Sixteen variants of a nanobody against a DUF1801 domain protein

The target is a DUF1801 domain-containing protein from Actinomycetes, and the binder is a nanobody. Residues are numbered sequentially along each chain as shown.

Target: MGTVDDYLAGLEPADADLVGRIYAVARTVAPQAEQGTSYGMPALLFRGKGLLAVMRARKHIGVYPFSAAAVEAVADRLTGIDHAKGTIRLPPDQPIDEELVRALVTARLAQIDGR

Starting nanobody: QVQLVETGGGLVQAGGSLRLSCAASGNTSNIVTMGWYRQAPGKQRELVAAIIDDGVTYYADSVQGRFTISRDNAKNAVYLQMNSLTPEDTAVYFCNAISAPDGDWADEYDYWGQGTQVTVSS

Nothing here was measured: the structures are computed, and the effect of each sequence change is inferred from how a structure prediction model scores the interface.

We begin with W105->A, in CDR3, the nanobody's third binding loop. In the starting design, W105 packs against three target residues: Y39, M41 and F66. Alanine keeps almost none of that side chain. Tell me whether the W105->A variant is predicted to gain or lose affinity for the target.

Result: It is predicted to lose affinity, and the starting design remains the running best. The model finds no placement for the variant that it trusts, so there are no new contacts to read. The likely reason is size: a methyl group can't cover the two aromatic rings and the methionine that tryptophan was covering.

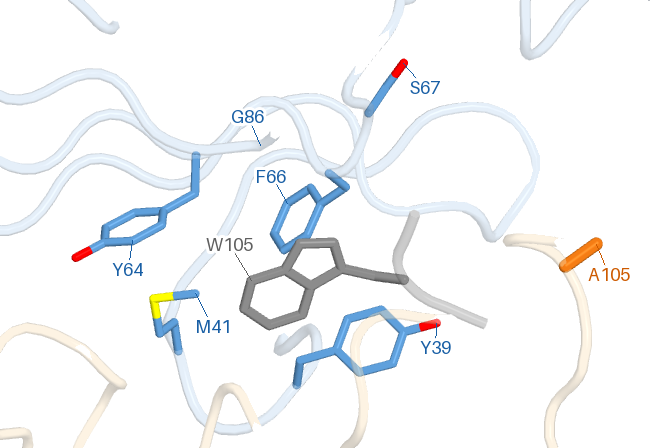
W105->A, with the variant laid onto the earlier design's pose: the old side chain is gray, the new one orange, and the target's residues, including Y39, M41 and F66, blue. Throughout, dashed lines are the polar contacts of just the one model drawn; only those that persist from model to model count as bonds in the text.

Next is Y58->M, in CDR2. In the running best, the binder's Y58 packs on P42 and M55 of the target. Methionine is also fairly large and greasy, but it is flexible and has no ring. I hope you don't mind my asking, but is Y58->M predicted to reduce how well the binder holds onto the target?

Result: Yes, the predicted hold is reduced, and Y58 stays. Again the model does not settle on a dependable pose, so the contacts can't show what went wrong. One inference is that an aromatic ring suits the target's proline and methionine better than a flexible chain does.

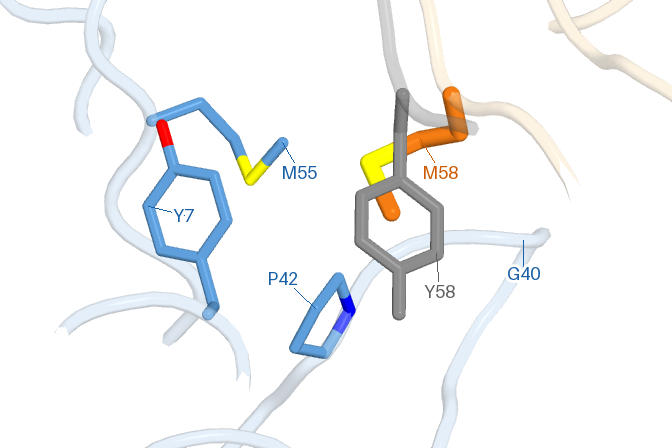
Y58->M beside the target's P42 and M55.

Back to the tryptophan, this time with W105->H. The running best is still the starting design, so W105 has the same partners as before: Y39, M41 and F66 on the target. Histidine keeps a ring, but a smaller and more polar one. Does W105->H make this a weaker binder of the target, as far as the model can tell?

Result: Yes, weaker by prediction, and W105 stays. This variant has no confidently modelled pose either. Since alanine and histidine both fall short, the inference is that this spot needs tryptophan's large, mostly nonpolar surface, and that a small polar ring is not enough.

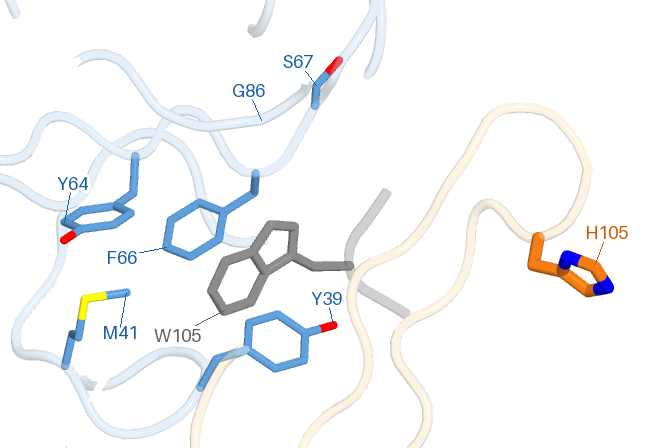
W105->H, with the variant laid onto the earlier design's pose, near the target's Y39, M41 and F66.

Now three mutations arrive together: V56->P in CDR2, plus I98->L and A106->Y in CDR3. In the running best, V56 packs on the target's M55 and I98 packs on its Y39, while A106 has no steady partner. Is V56->P + I98->L + A106->Y predicted to strengthen or weaken the complex with the target?

Result: It is predicted to strengthen it, and by a large margin. All three mutations are carried forward. P56 packs on M55 and also on A57, L98 stays on Y39, and Y106 only grazes Y39. Elsewhere, the backbone of the binder's P101 hydrogen-bonds to K85, and W105 adds Y64 to its partners. One new neighbor looks unhelpful: the binder's D61 now sits near the target's D6, and both are negatively charged. The added nonpolar contact at position 56 may help, but this variant can't say how much each mutation contributes.

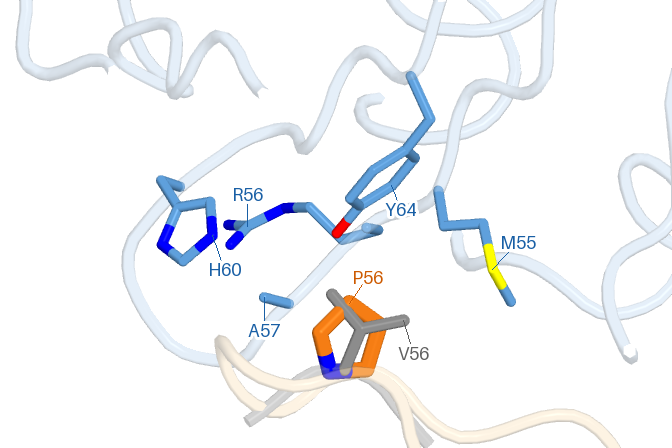
V56->P beside the target's M55 and A57.

The next mutation is D110->Y, near the end of CDR3. In the running best, D110 packs against the target's Y39, a charged side chain against an aromatic one. Would D110->Y make the binder better, in the model's view?

Result: Probably, yes; the prediction improves, and Y110 is carried forward. The new tyrosine still packs on Y39, and the likely gain is that one aromatic ring suits another better than a carboxylate does. There is also a change in CDR2. The binder's D53 now hydrogen-bonds to Y64 and forms a salt bridge with R89, while its neighbor D54 gives up its contacts with H60 and Y64.

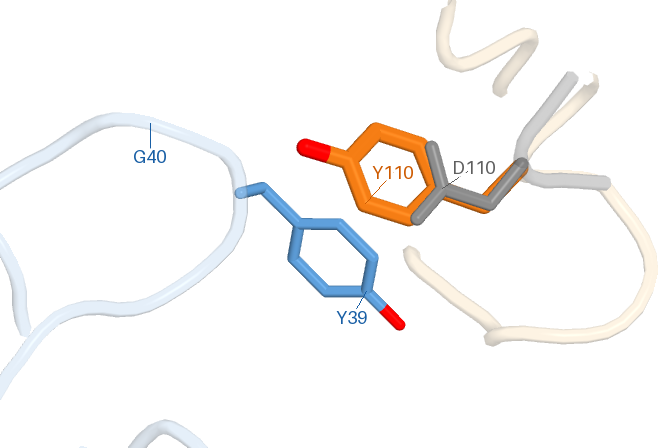
D110->Y beside the target's Y39 and G40.

L98->I puts the original isoleucine back into the improved binder. L98 packs on the target's Y39, and isoleucine is just as nonpolar and has the same number of atoms, arranged differently. Tell me whether the L98->I variant is expected to gain or lose affinity for the target.

Result: It is expected to lose affinity, and the drop is large. L98 stays. I98 still packs on Y39, so its own contact doesn't explain the result. Around it, the binder's T33 gains a hydrogen bond to the backbone of Y39, and D54 takes over from D53 in bonding to Y64 and R89. None of that looks like a loss, so the reason remains open. What the variant does show is that leucine is favored over isoleucine here.

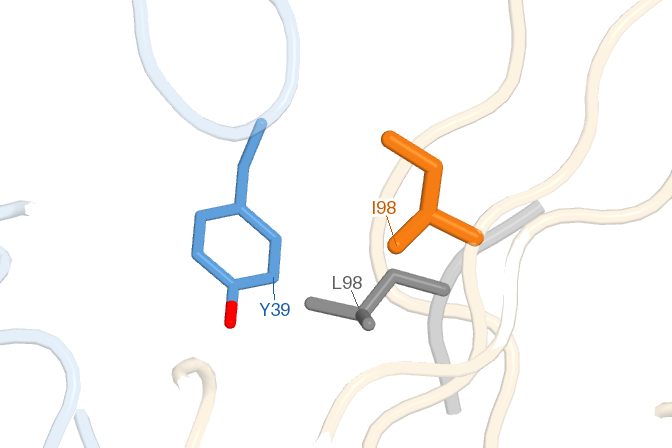
L98->I beside the target's Y39.

The same mutation returns with company: L98->I + Y106->D + D107->Y, all in CDR3. In the running best, L98 packs on Y39 of the target, Y106 makes only slight contact with it, and D107 hydrogen-bonds to it through both backbone and side chain. Is this trio predicted to reduce how well the binder holds onto the target?

Result: Yes, the modelled hold is reduced, and none of the three is kept. The whole pose shifts. D106 finds a salt bridge with the target's R108, as opposite charges should, but Y107 merely grazes Y39. The binder's L47 and A50 both lose their packing on G40. Because L98->I alone was already predicted to do harm, the blame can't be divided among the three.

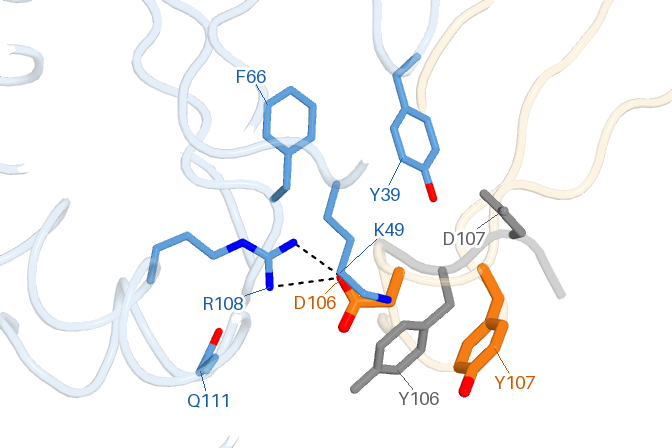
Y106->D and D107->Y, with the target's Y39 and R108 among the residues drawn.

In CDR2, I52->L is another swap between two nonpolar side chains of equal size. I52 packs on M41, M55 and Y64 of the target. Does I52->L make this a weaker binder, going by the model?

Result: No, a stronger one by prediction, and L52 is carried forward. Leucine keeps M41 and Y64 but lets go of M55, so its own contacts don't account for the gain. The neighbors may: the binder's V32 now packs on K85, D54 packs on H60, and D53 trades its salt bridge with R89 for one with K85.

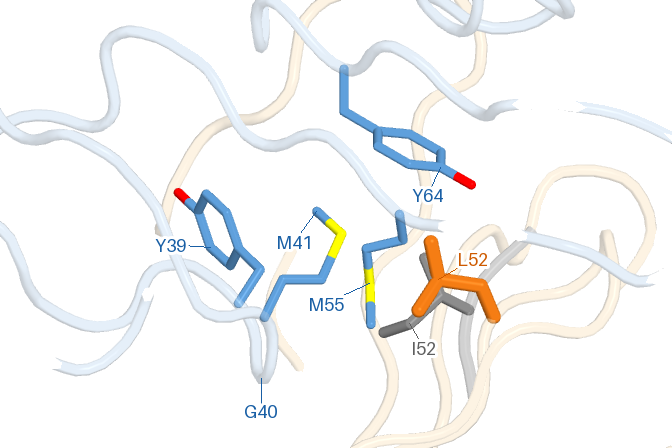
I52->L beside the target's M41, M55 and Y64.

Position 98 comes up again, now as L98->Y. In the running best, L98 still packs on the target's Y39. Tyrosine would bring a ring to a ring, at the cost of more bulk. Is L98->Y predicted to strengthen or weaken the complex with the target?

Result: It is predicted to weaken it, by a wide margin, so L98 stays. Y98 reaches both Y39 and G40, and Y58 and P56 also pick up contacts, with Y7 and R56 of the target. Yet the binder's L47 and A50 lose their packing on G40, and V32 loses K85. A plausible reading is that the larger side chain crowds out its neighbors.

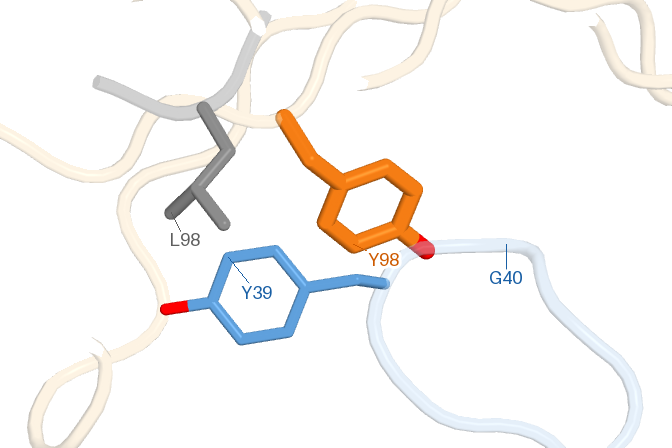
L98->Y beside the target's Y39 and G40.

G103->T is a change to a CDR3 residue that has no side chain beyond a hydrogen. In the running best, G103 pairs with the target's A68, backbone to backbone, through a hydrogen bond. Would G103->T make the binder better, according to the model?

Result: Probably not; it looks far worse, and G103 stays. T103 makes only slight contact with A68, and the backbone hydrogen bond is gone. The binder's D104 does gain hydrogen bonds to S67 and Q111, but W105 loses its packing on Y64. The likely trouble is simply added bulk where the binder's backbone had been close to the target's.

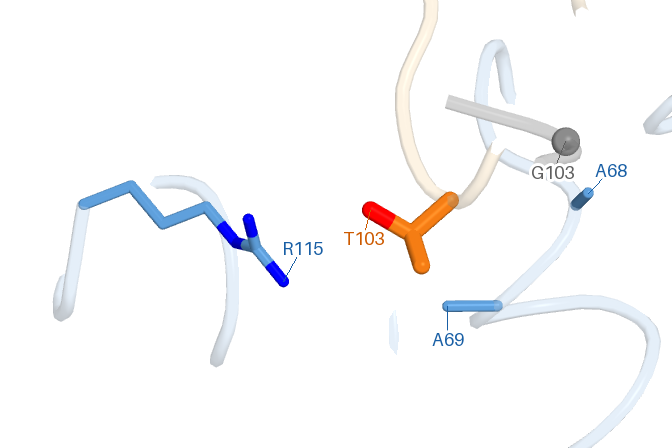
G103->T, with the old binder laid onto the new pose, near the target's A68.

Three mutations come next, one in each binding loop: S29->A in CDR1, D53->Y in CDR2 and A100->I in CDR3. In the running best, all three positions are near the target's K85. D53 forms a salt bridge with it, while S29 and A100 touch it only lightly. Tell me whether the S29->A + D53->Y + A100->I variant is predicted to gain or lose affinity.

Result: It is predicted to lose a great deal of affinity, and none of the three is kept. A29 has no steady partner, Y53 hydrogen-bonds to R89, and I100 lightly touches G86 and T87. V32 also loses its packing on K85. Removing the negative charge that faced K85 is a reasonable suspect, but the three mutations were not tested apart.

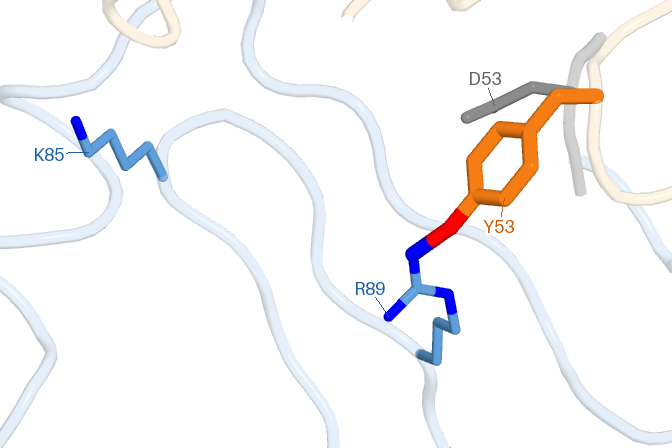
D53->Y beside the target's K85 and R89.

One residue along in CDR2 is D54->Y. D54 hydrogen-bonds to H60 and Y64 of the target and packs on both. Is D54->Y predicted to reduce how well the binder holds onto the target?

Result: Yes, the predicted hold is reduced, and D54 stays. Y54 packs on H60 and R89 and hydrogen-bonds to R89, so it isn't idle. But the contact with Y64 is gone, and so are three interactions with K85: V32's packing, D53's salt bridge and W105's hydrogen bond to its backbone. The inference is that a compact, charged side chain suits this spot better than a large ring.

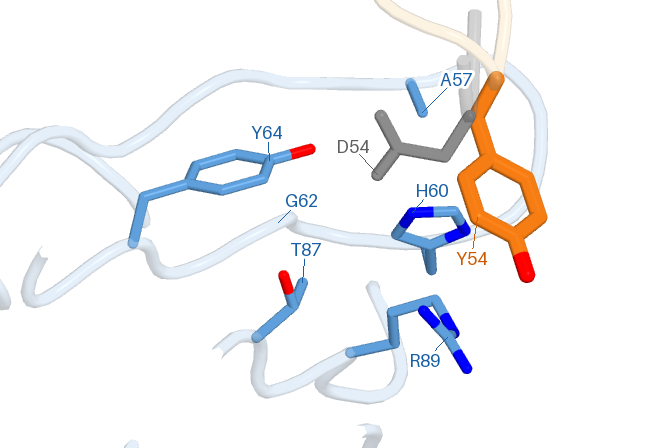
D54->Y beside the target's H60, Y64 and R89.

D107->S, in CDR3, exchanges a charged side chain for a small polar one. D107 hydrogen-bonds to the target's Y39 twice over, through its backbone and through its side chain. Does D107->S make this a weaker binder, by the model's reckoning?

Result: Yes, weaker by prediction, and D107 stays. S107 keeps the backbone hydrogen bond but not the side-chain one. The backbones of S29 and Y106 gain hydrogen bonds, to K85 and Y39, without making up the difference. The lost side-chain bond is the likely cause.

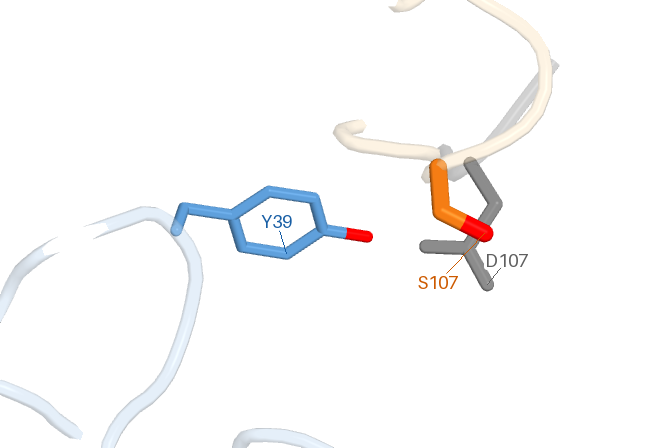
D107->S beside the target's Y39.

Another trio follows: V32->E in CDR1, with D104->L and Y110->I in CDR3. V32 packs on the target's K85, the side chain of D104 hydrogen-bonds to the backbone of A68, and Y110 packs on Y39. Is V32->E + D104->L + Y110->I predicted to strengthen or weaken the complex?

Result: It is predicted to weaken it severely, and all three are dropped. The model offers no pose worth trusting, so there are no contacts to compare. Leucine cannot make the hydrogen bond that D104 made, which may be part of the story, but nothing here separates the three.

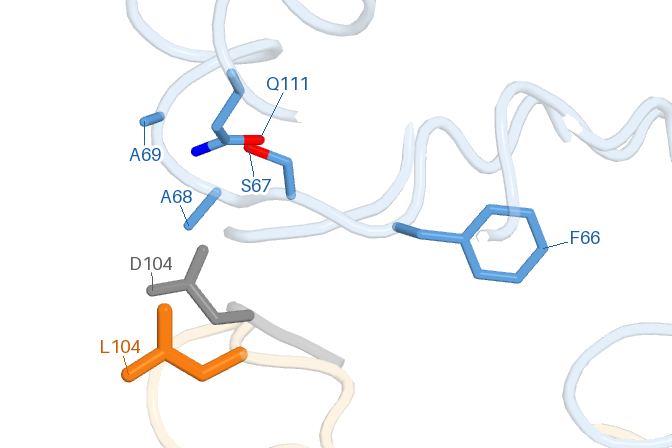
D104->L, with the target's A68 among the residues drawn.

D104->N tests the same position alone and far more gently. Asparagine is close to aspartate in size and can still hydrogen-bond, but it carries no charge. D104's partner is again the backbone of the target's A68. Would D104->N make the binder better, as the model sees it?

Result: Probably not; it looks about the same, and the running best keeps D104. N104 still hydrogen-bonds to the backbone of A68 and packs on that residue too, while the binder's Y58 picks up Y7. It seems that the hydrogen bond matters here more than the negative charge.

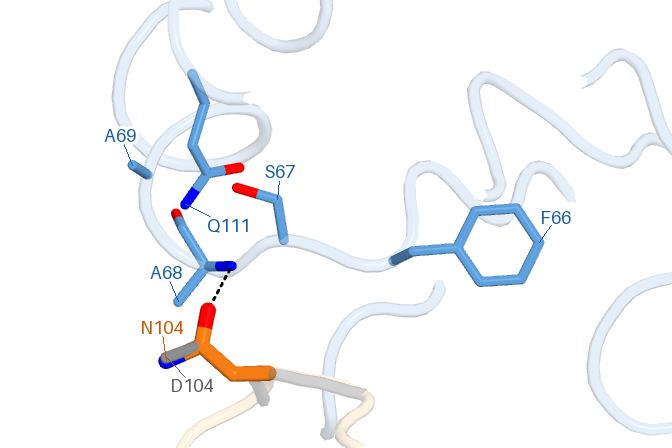
D104->N, with the target's A68 among the residues drawn.

D54->N + D104->Y + Y106->F combines one CDR2 mutation with two in CDR3. D54 hydrogen-bonds to and packs on the target's H60 and Y64, D104 bonds to the backbone of A68, and Y106 lightly touches Y39. Tell me whether this variant is predicted to gain or lose affinity for the target.

Result: It is predicted to lose affinity, again by a large margin, and the running best is unchanged. N54 keeps a hydrogen bond to Y64 but loses H60. Y104 packs on A68 without the hydrogen bond, and F106 still only grazes Y39. D53's salt bridge with K85 is lost, as is a backbone pairing between W105 and the target's F66. Fewer polar contacts fit the weaker prediction, though no single mutation can be blamed.

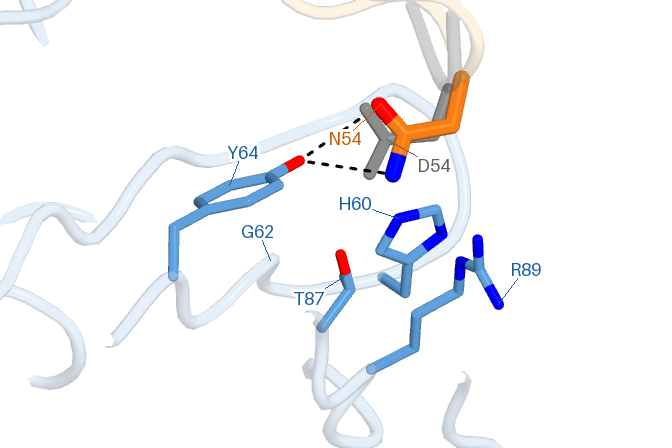
D54->N beside the target's H60 and Y64.

The best design overall is therefore the one reached with I52->L. It differs from the start by I52->L, V56->P, I98->L, A106->Y and D110->Y, and is predicted to be far better than the starting nanobody.

Final nanobody: QVQLVETGGGLVQAGGSLRLSCAASGNTSNIVTMGWYRQAPGKQRELVAAILDDGPTYYADSVQGRFTISRDNAKNAVYLQMNSLTPEDTAVYFCNALSAPDGDWYDEYYYWGQGTQVTVSS

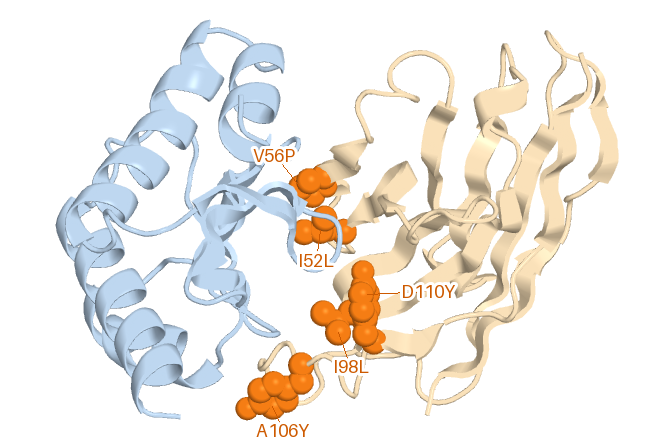
The whole final complex, with the target pale blue, the binder pale orange, and the side chains that differ from the start shown as orange spheres.

So what do the predictions favor in a binder for this target? First, a broad nonpolar surface over Y39, M41, Y64 and F66. W105 supplies much of it, and neither alanine nor histidine could stand in. Leucine is favored at 98, where isoleucine and tyrosine both did much worse, and at 52, where it improved on isoleucine. At 110, tyrosine beats aspartate against Y39. At 58, tyrosine beats methionine near P42. Proline at 56 and tyrosine at 106 belong to the design that improved so much, but neither was tested alone.

Second, acidic side chains facing the target's polar and positively charged patch of H60, Y64, K85 and R89. D54 is better than tyrosine there. D53 probably helps through its salt bridge, though it was replaced only alongside other mutations.

Third, hydrogen bonds along the target's A68 and Y39. Position 103 favors glycine, at least over threonine. Position 104 wants a side chain that can bond to A68's backbone: aspartate and asparagine look equal, while leucine and tyrosine appeared only in combinations that fared badly. Position 107 favors aspartate over serine.

What to avoid is shrinking the tryptophan, adding bulk at 98 or 103, and giving up the acidic residues in CDR2. A new contact is also no guarantee: several variants gained one and were still predicted to bind worse.